# Editing a nanobody against a bacterial YcfA-like protein

The starting design is a 118-residue nanobody that sits mainly against loops of a bacterial YcfA-like protein and reaches some helical residues too.

Target sequence: MSPRLPRITGIDAVAALRRGGFTVEYIKGSHYHMAHRSIPARQVIIPVHAGKTLKPKTLKSILEKAGLTIEEFLDLL

Starting nanobody: EVQLVESGGGLVQAGGSLRLSCAASGFTFSKHWMGWYRQAPGKQRVVVASISRGGYDAYPDSVKGRFTISRDNAKNTVYLQMNSLKPEDTAVYYCAKFGPYIPDIDHWGQGTQVTVSS

Computed backbone of the complex, before any changes:
Amino acid sequence: MSPRLPRITGIDAVAALRRGGFTVEYIKGSHYHMAHRSIPARQVIIPVHAGKTLKPKTLKSILEKAGLTIEEFLDLL
Amino acid sequence: EVQLVESGGGLVQAGGSLRLSCAASGFTFSKHWMGWYRQAPGKQRVVVASISRGGYDAYPDSVKGRFTISRDNAKNTVYLQMNSLKPEDTAVYYCAKFGPYIPDIDHWGQGTQVTVSS
Repeated sequence: MSPRLPRITGIDAVAALRRGGFTVEYIKGSHYHMAHRSIPARQVIIPVHAGKTLKPKTLKSILEKAGLTIEEFLDLL
Repeated sequence: EVQLVESGGGLVQAGGSLRLSCAASGFTFSKHWMGWYRQAPGKQRVVVASISRGGYDAYPDSVKGRFTISRDNAKNTVYLQMNSLKPEDTAVYYCAKFGPYIPDIDHWGQGTQVTVSS
């Protein structure tokens, strides 16, 4: 069974990544810069715009940079 | 019982290569992120490579382009290919297992010594 990319906001993605071991290093404008606490080289940038869901290509890129499968990410929601 | 057994360390001249292996048992290997860490005398243990469950690798700048992590889920083994070795790469190298739901390291191997002579 192939899981589907969810339609979630940037802030929902930030919360999920925190549960996945990422911390917010700093915020610049609407962009949350996050890194994994045990693997500092794993860094992602999440655009957060109130009320707006992430575009699927953006979410897919975030997951790839975070090293997360869709299954793993869904478990963090 | 989780076991991580490193091998492949040794003495090598600068510019040389080594390949480390970590044989894993006692858990569902394919479901876990794995990593290689190193510790030089008097220094903190620091990450030099990680590989996610989906196969995404990551490296700090100090080793990027020289080190490559890989995994073989059929053999329950993670590897570290180290090329263009420098004396500053001298350290004990540890295999690390990440937990399934808390992405922190929950087990370490015993380590294998890598010594790079000039």

Every structure and every change in binding described here is computed, not measured. Numbering runs sequentially along each chain and follows no antibody scheme.

The binder's Trp33, in CDR1, lies against the target's Ile39, Arg42, Gly67 and Leu68 and hydrogen-bonds to Glu72. In CDR2, Ser50, Ser52, Arg53, Tyr56 and Ala58 meet much of the same patch. Framework Tyr37 hydrogen-bonds to the backbone of target Ser38, while Phe98, Pro103 and Asp104 of CDR3 cover the target's Gly20, Gly21 and His36 through Ile39.

Each candidate makes one edit to the parent, the best design so far.

## Serine in place of Trp33

Q: What does serine in place of the binder's Trp33 do?

A: The candidate is predicted to bind far more weakly, and no reliable pose emerges. Serine is probably too small to cover the target's Ile39 and Leu68 or to reach Glu72 as the indole ring does. Trp33 stays.

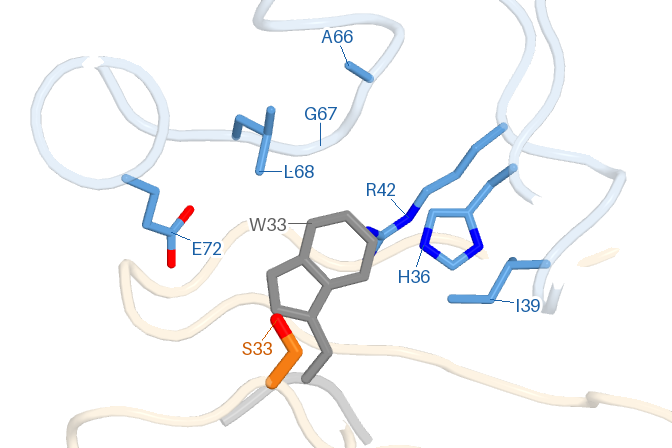
Serine (orange) in place of Trp33 (gray), with target residues including Ile39, Leu68 and Glu72 in blue. These views use one predicted model apiece and draw its polar contacts as dashes; the text goes by what most predictions agree on, which may be fewer bonds.

## Methionine in place of Phe98

Q: How does methionine in place of Phe98, in CDR3, fare?

A: It brings a large predicted loss. The parent's ring rests on the target's Ser38 and Ile39, whereas this candidate cannot be placed with confidence. Methionine is also hydrophobic, so the ring's flat, rigid shape may be what counts. Phe98 is kept.

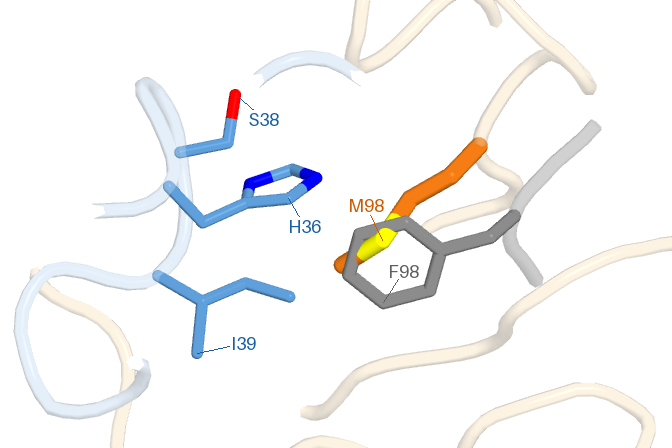
Methionine in place of Phe98, beside target His36, Ser38 and Ile39.

## Proline in place of Asp104

Q: What follows from proline in place of Asp104 in CDR3?

A: This is a poorer predicted binder and is dropped. Aspartate forms a salt bridge with target Arg37 and a hydrogen bond to Ser38, while uncharged proline makes no lasting contact. The binder's Phe98 also leaves target Ser38, and Pro103 loses its backbone bond to target His36, suggesting that proline disturbs the loop too.

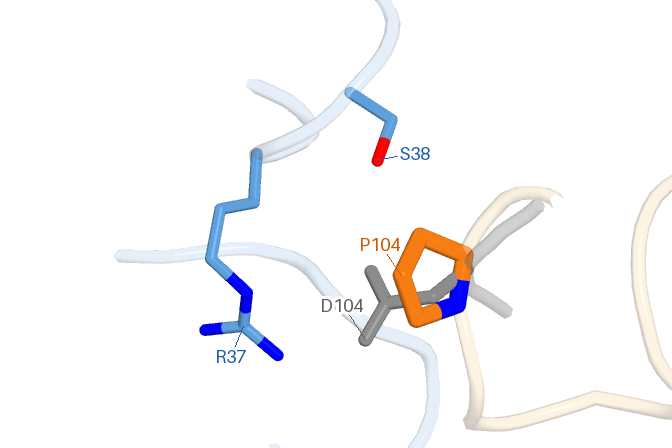
Proline in place of Asp104, with target Arg37 and Ser38.

## Tyrosine in place of Trp33

Q: How does tyrosine in place of Trp33 compare with the parent?

A: It is predicted to bind much more weakly, so tryptophan remains. The pose is too uncertain to assign new contacts. Although tyrosine is aromatic and can donate a hydrogen bond, its smaller ring may not span the target's Ile39 and Leu68.

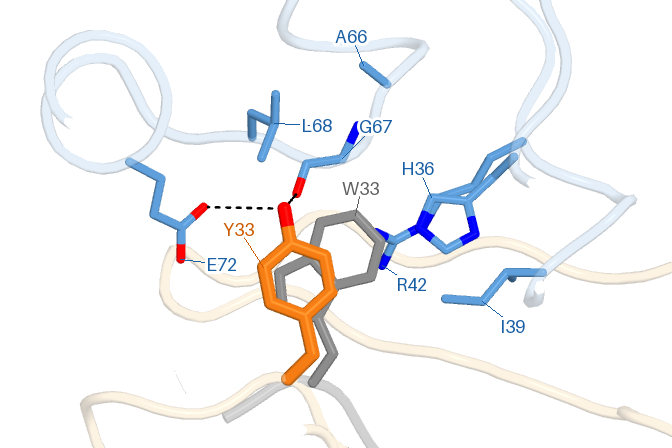
Tyrosine in place of Trp33, near target Ile39, Gly67, Leu68 and Glu72.

## Lysine in place of Trp33

Q: What is the effect of lysine in place of Trp33?

A: The predicted loss is large, and the candidate has no dependable pose. Lysine could in principle pair with target Glu72, but a thin, charged chain seems a poor substitute for a broad ring against Ile39 and Leu68. The parent stands.

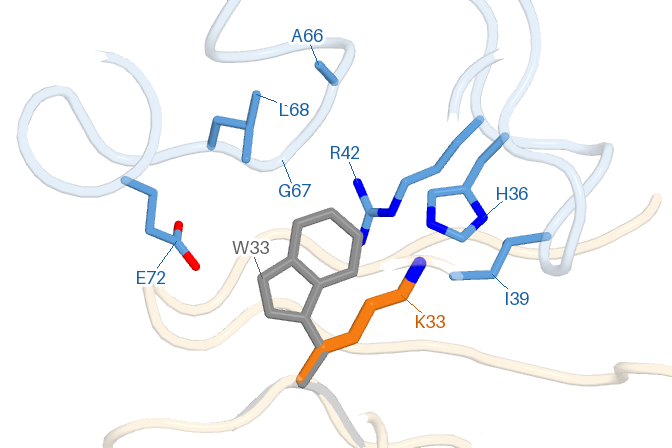
Lysine in place of Trp33, laid onto the parent's pose, with target Ile39, Arg42, Leu68 and Glu72.

## Lysine in place of Arg53

Q: What happens with lysine in place of Arg53 in CDR2?

A: The result is a far poorer predicted binder. Arginine lies against Glu72 on a target helix, and with lysine the placement of the nanobody becomes uncertain. Since the positive charge is preserved, arginine's reach or flat guanidinium group may matter. Arg53 stays.

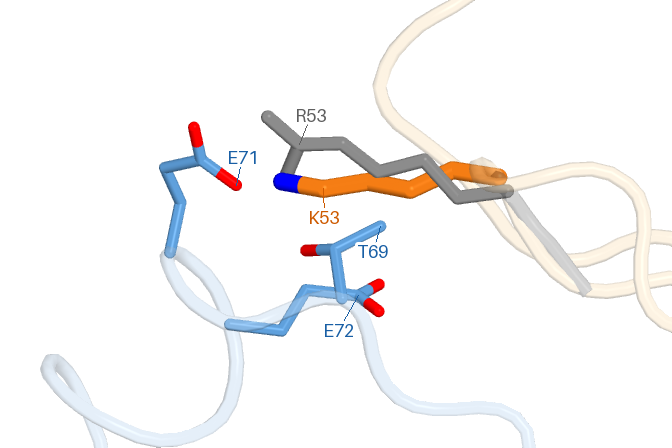
Lysine in place of Arg53, beside target Thr69, Glu71 and Glu72.

## Serine in place of Tyr56

Q: What does serine in place of Tyr56 do in CDR2?

A: The candidate is predicted to bind more tightly and becomes the parent. Serine gives up tyrosine's packing against target Glu64 and Gly67, keeps the backbone hydrogen bond to Arg42, and adds a side-chain bond to that arginine. A short polar group may therefore suit this spot better than a ring. The gain comes even though the binder's Pro103 loses contact with target Gly21, and Asp104 its bond to target Ser38.

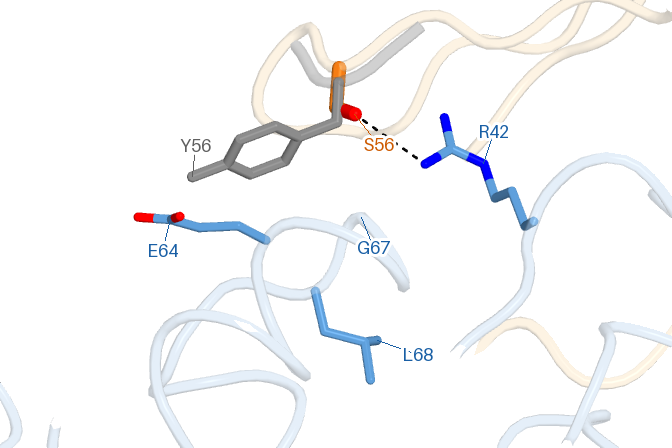
Serine in place of Tyr56, with target Arg42, Glu64 and Gly67.

## Methionine in place of Ile102

Q: How does methionine in place of Ile102, in CDR3, fare?

A: It gives a predicted gain and is carried forward. In the parent, isoleucine touches the target's Gly20 and Leu68, and its backbone bonds to His36. Methionine retains these contacts and also reaches target Phe22. Its longer, unbranched chain probably fills this hydrophobic site more fully.

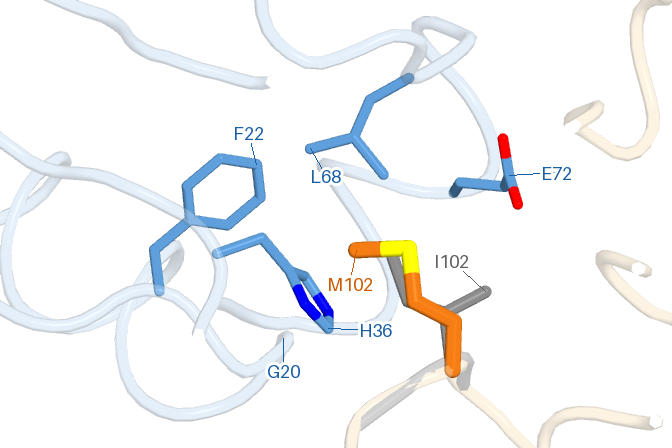
Methionine in place of Ile102, among target Gly20, Phe22, His36 and Leu68.

## Glutamate in place of Asp104

Q: What comes of glutamate in place of the binder's Asp104?

A: The candidate is predicted to bind more weakly, so aspartate stays. Either acid forms the salt bridge with target Arg37, and the contacts do not explain the difference. The longer side chain may be harder to hold in position.

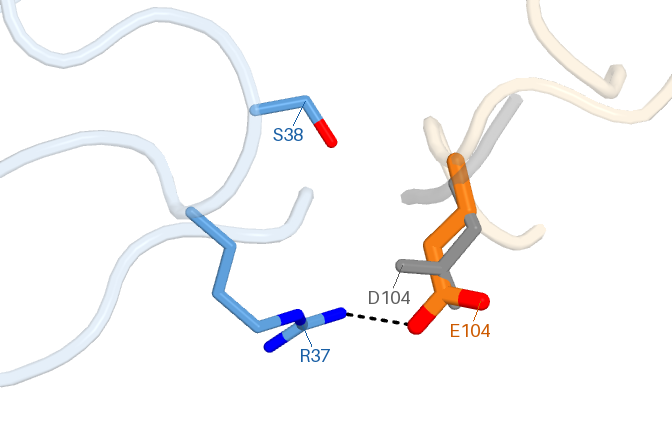
Glutamate in place of Asp104, beside target Arg37 and Ser38.

## Threonine in place of Pro103

Q: How does threonine in place of Pro103, in CDR3, compare?

A: Predicted binding is about the same, and the parent is retained. Proline by now only grazes the target, while threonine settles against its Gly20 and Gly21. The binder's Tyr101 trades target Asp75 for Leu76 and Met102 gains target Glu72, but Ser50 loses the hydrogen bond it makes to target Arg42 in the parent. These changes may cancel out.

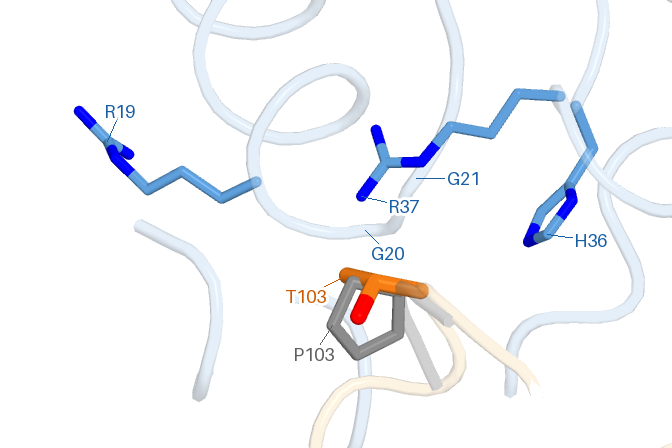
Threonine in place of Pro103, near target Gly20, Gly21 and Arg37.

## Tyrosine in place of Trp33, alongside Ser56 and Met102

Q: What does tyrosine in place of Trp33 do in the current parent?

A: It causes a large predicted loss and is set aside. Tyrosine hydrogen-bonds to target Glu72 and the Gly67 backbone, but lacks tryptophan's packing against Ile39, Arg42 and Leu68. The binder's Ser50 and Ser52 also lose hydrogen bonds. New contacts from its Tyr101 and Met102 apparently cannot compensate.

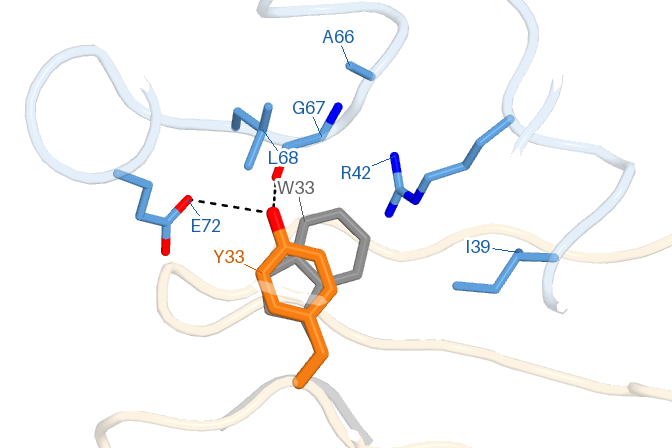
Tyrosine in place of Trp33, with target Ile39, Arg42, Gly67 and Glu72.

## Arginine in place of Ser56

Q: What is the effect of arginine in place of the binder's Ser56?

A: This candidate is a much poorer predicted binder, with no trustworthy pose. Serine hydrogen-bonds to target Arg42, and a bulky positive side chain here could crowd and repel that residue. Ser56 is kept.

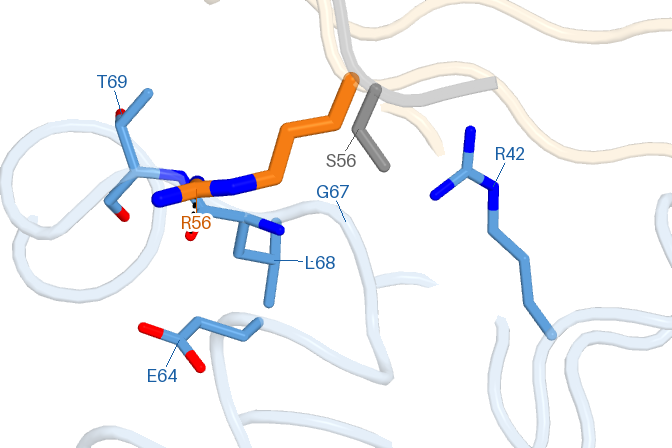
Arginine in place of Ser56, near target Arg42, Glu64 and Gly67.

## Serine in place of Pro103

Q: What happens with serine in place of the binder's Pro103?

A: The candidate is a better predicted binder and takes over as parent. Where proline only brushes the surface, serine rests on target Gly20 and bonds through its backbone to Arg37. The binder's Tyr101 moves from target Asp75 to Leu76, and Met102 gains target Glu72. Threonine produces those same shifts without a gain, so serine's advantage may lie in bonding to Arg37 while the binder's Ser50 keeps its own hydrogen bond.

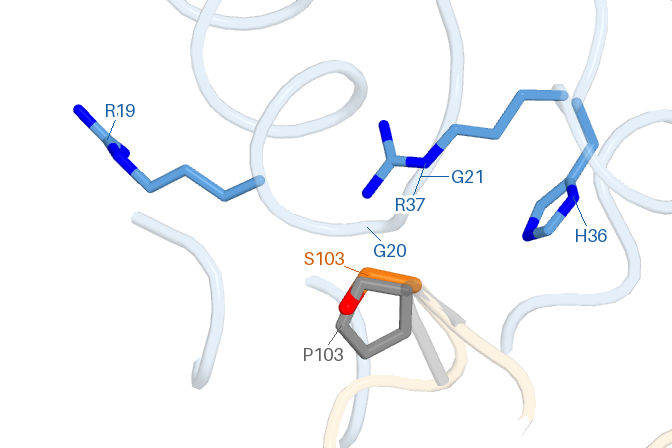
Serine in place of Pro103, beside target Gly20, His36 and Arg37.

## Methionine in place of Trp33

Q: How does methionine in place of Trp33 fare?

A: It is predicted to bind far more weakly and is dropped. Methionine still meets target Ile39 and Arg42 but loses Gly67, Leu68 and the Glu72 hydrogen bond. The binder's Ser52 and Met102 also lose contacts, although Tyr101 gains some and Arg53 forms a salt bridge with target Glu72. A flexible hydrophobic chain seems to do only part of the indole's job.

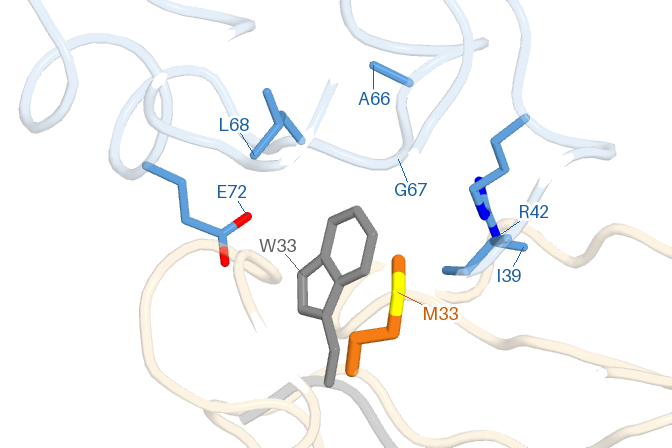
Methionine in place of Trp33, with target Ile39, Arg42, Leu68 and Glu72.

## Tyrosine in place of Trp33, alongside Ser103

Q: With Ser103 in the parent, what does tyrosine in place of Trp33 do?

A: Again the predicted loss is large, and Trp33 remains. Tyrosine holds target Gly67 and Glu72 but misses Ile39, Arg42 and Leu68, while the binder's Ser52 loses its bond to target Gly67. Tyrosine and methionine each keep a different part of tryptophan's footprint, which suggests that spanning the whole patch matters.

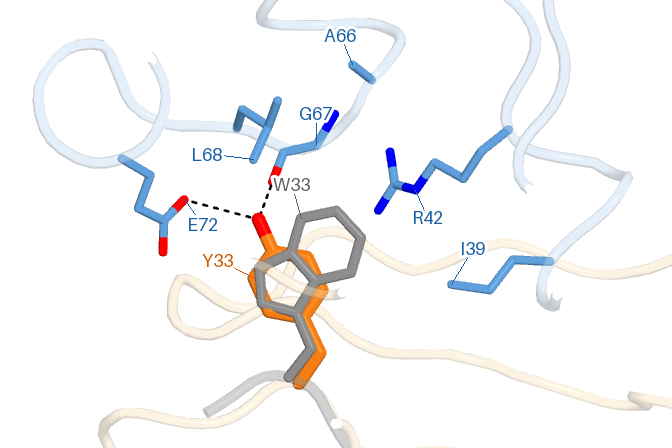
Tyrosine in place of Trp33, among target Ile39, Gly67, Leu68 and Glu72.

## Aspartate in place of Ser50

Q: What follows from aspartate in place of Ser50 in CDR2?

A: The edit brings a predicted loss, so serine stays. Aspartate keeps the contact with target Ile39 and replaces the hydrogen bond to Arg42 with packing and a salt bridge. These contacts look favorable and do not account for the result. One possibility is that stripping water from the carboxylate costs more than the pairing returns.

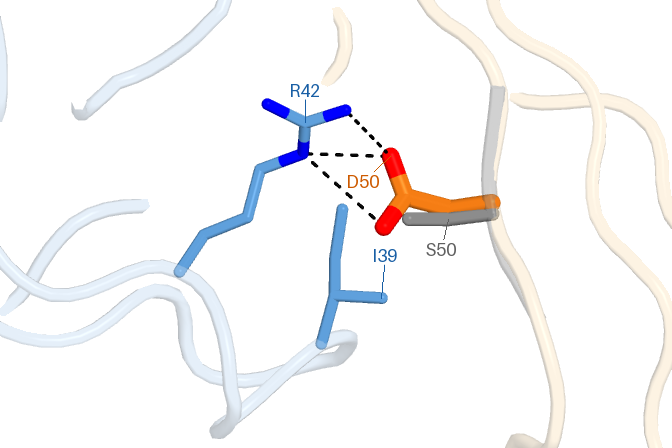
Aspartate in place of Ser50, beside target Ile39 and Arg42.

## Tyrosine in place of Arg53

Q: How does tyrosine in place of the binder's Arg53 compare?

A: It makes a far poorer predicted binder and is not kept. Tyrosine still lies against target Glu72, and adds a backbone hydrogen bond to it and a side-chain bond to Asp75. However, the binder's Trp33 loses its hold on target Gly67 and Glu72, and Ser103 leaves target Gly20. The local gains seem to come at the expense of the fit elsewhere.

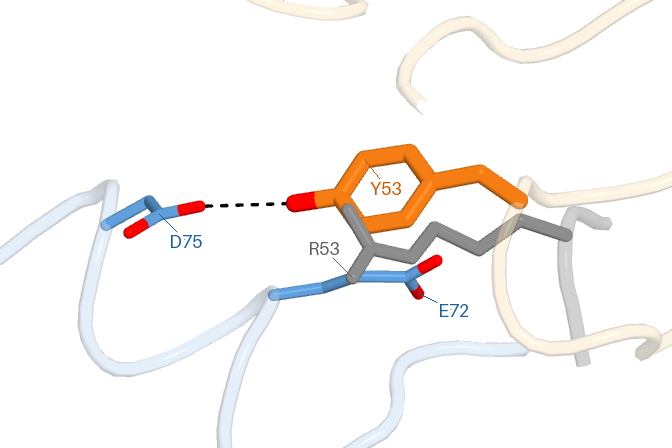
Tyrosine in place of Arg53, with target Glu72 and Asp75.

## Phenylalanine in place of Tyr59

Q: What does phenylalanine in place of Tyr59 do in CDR2?

A: Predicted binding is essentially unchanged, and the parent stands. Either ring merely skims target Ala41, so the hydroxyl probably contributes little to the interface.

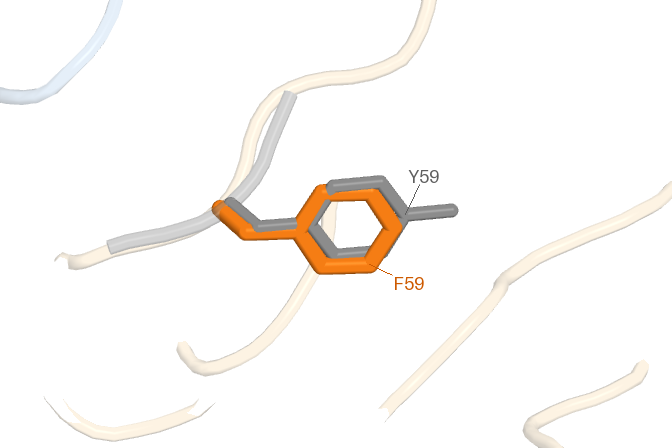
Phenylalanine in place of Tyr59, with no target residue near enough to draw.

## The resulting design

The best design has serine in place of Tyr56, methionine in place of Ile102 and serine in place of Pro103. It is predicted to bind far more tightly than the start, with a confidently modelled interface.

Final nanobody: EVQLVESGGGLVQAGGSLRLSCAASGFTFSKHWMGWYRQAPGKQRVVVASISRGGSDAYPDSVKGRFTISRDNAKNTVYLQMNSLKPEDTAVYYCAKFGPYMSDIDHWGQGTQVTVSS

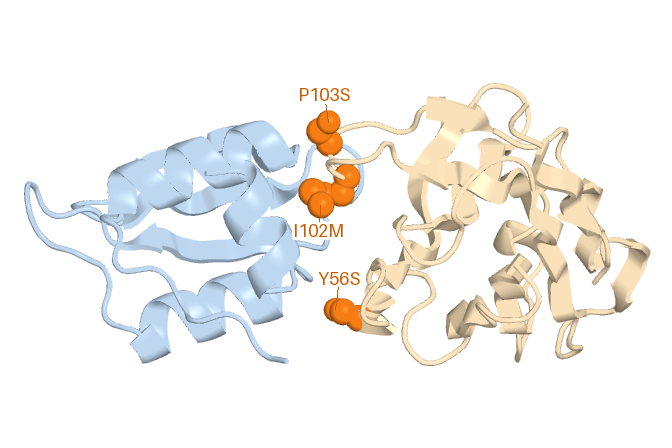
The whole final complex, with the target pale blue, the binder pale orange and the side chains that differ from the start as orange spheres.

## What this target wants from a binder

The predictions favor tryptophan at binder position 33, where it spans the target's Ile39, Arg42, Gly67 and Leu68 and bonds to Glu72. Serine, tyrosine, lysine and methionine all bring large predicted losses there. In CDR2, small, neutral serines at 50 and 56 are the favored partners for target Arg42, and arginine at 53 is preferred against target Glu72.

In CDR3, the predictions favor phenylalanine's ring at 98 against target Ser38 and Ile39, a long hydrophobic methionine at 102 near target Gly20 and Leu68, and a small serine at 103 and a short acid at 104 to engage target Arg37.

They argue against bulk at binder position 56, aspartate at 50, methionine at 98, tyrosine at 53 and proline at 104. Even edits that preserve charge, lysine at 53 and glutamate at 104, are predicted to weaken binding, and a new hydrogen bond or salt bridge does not by itself promise a predicted gain.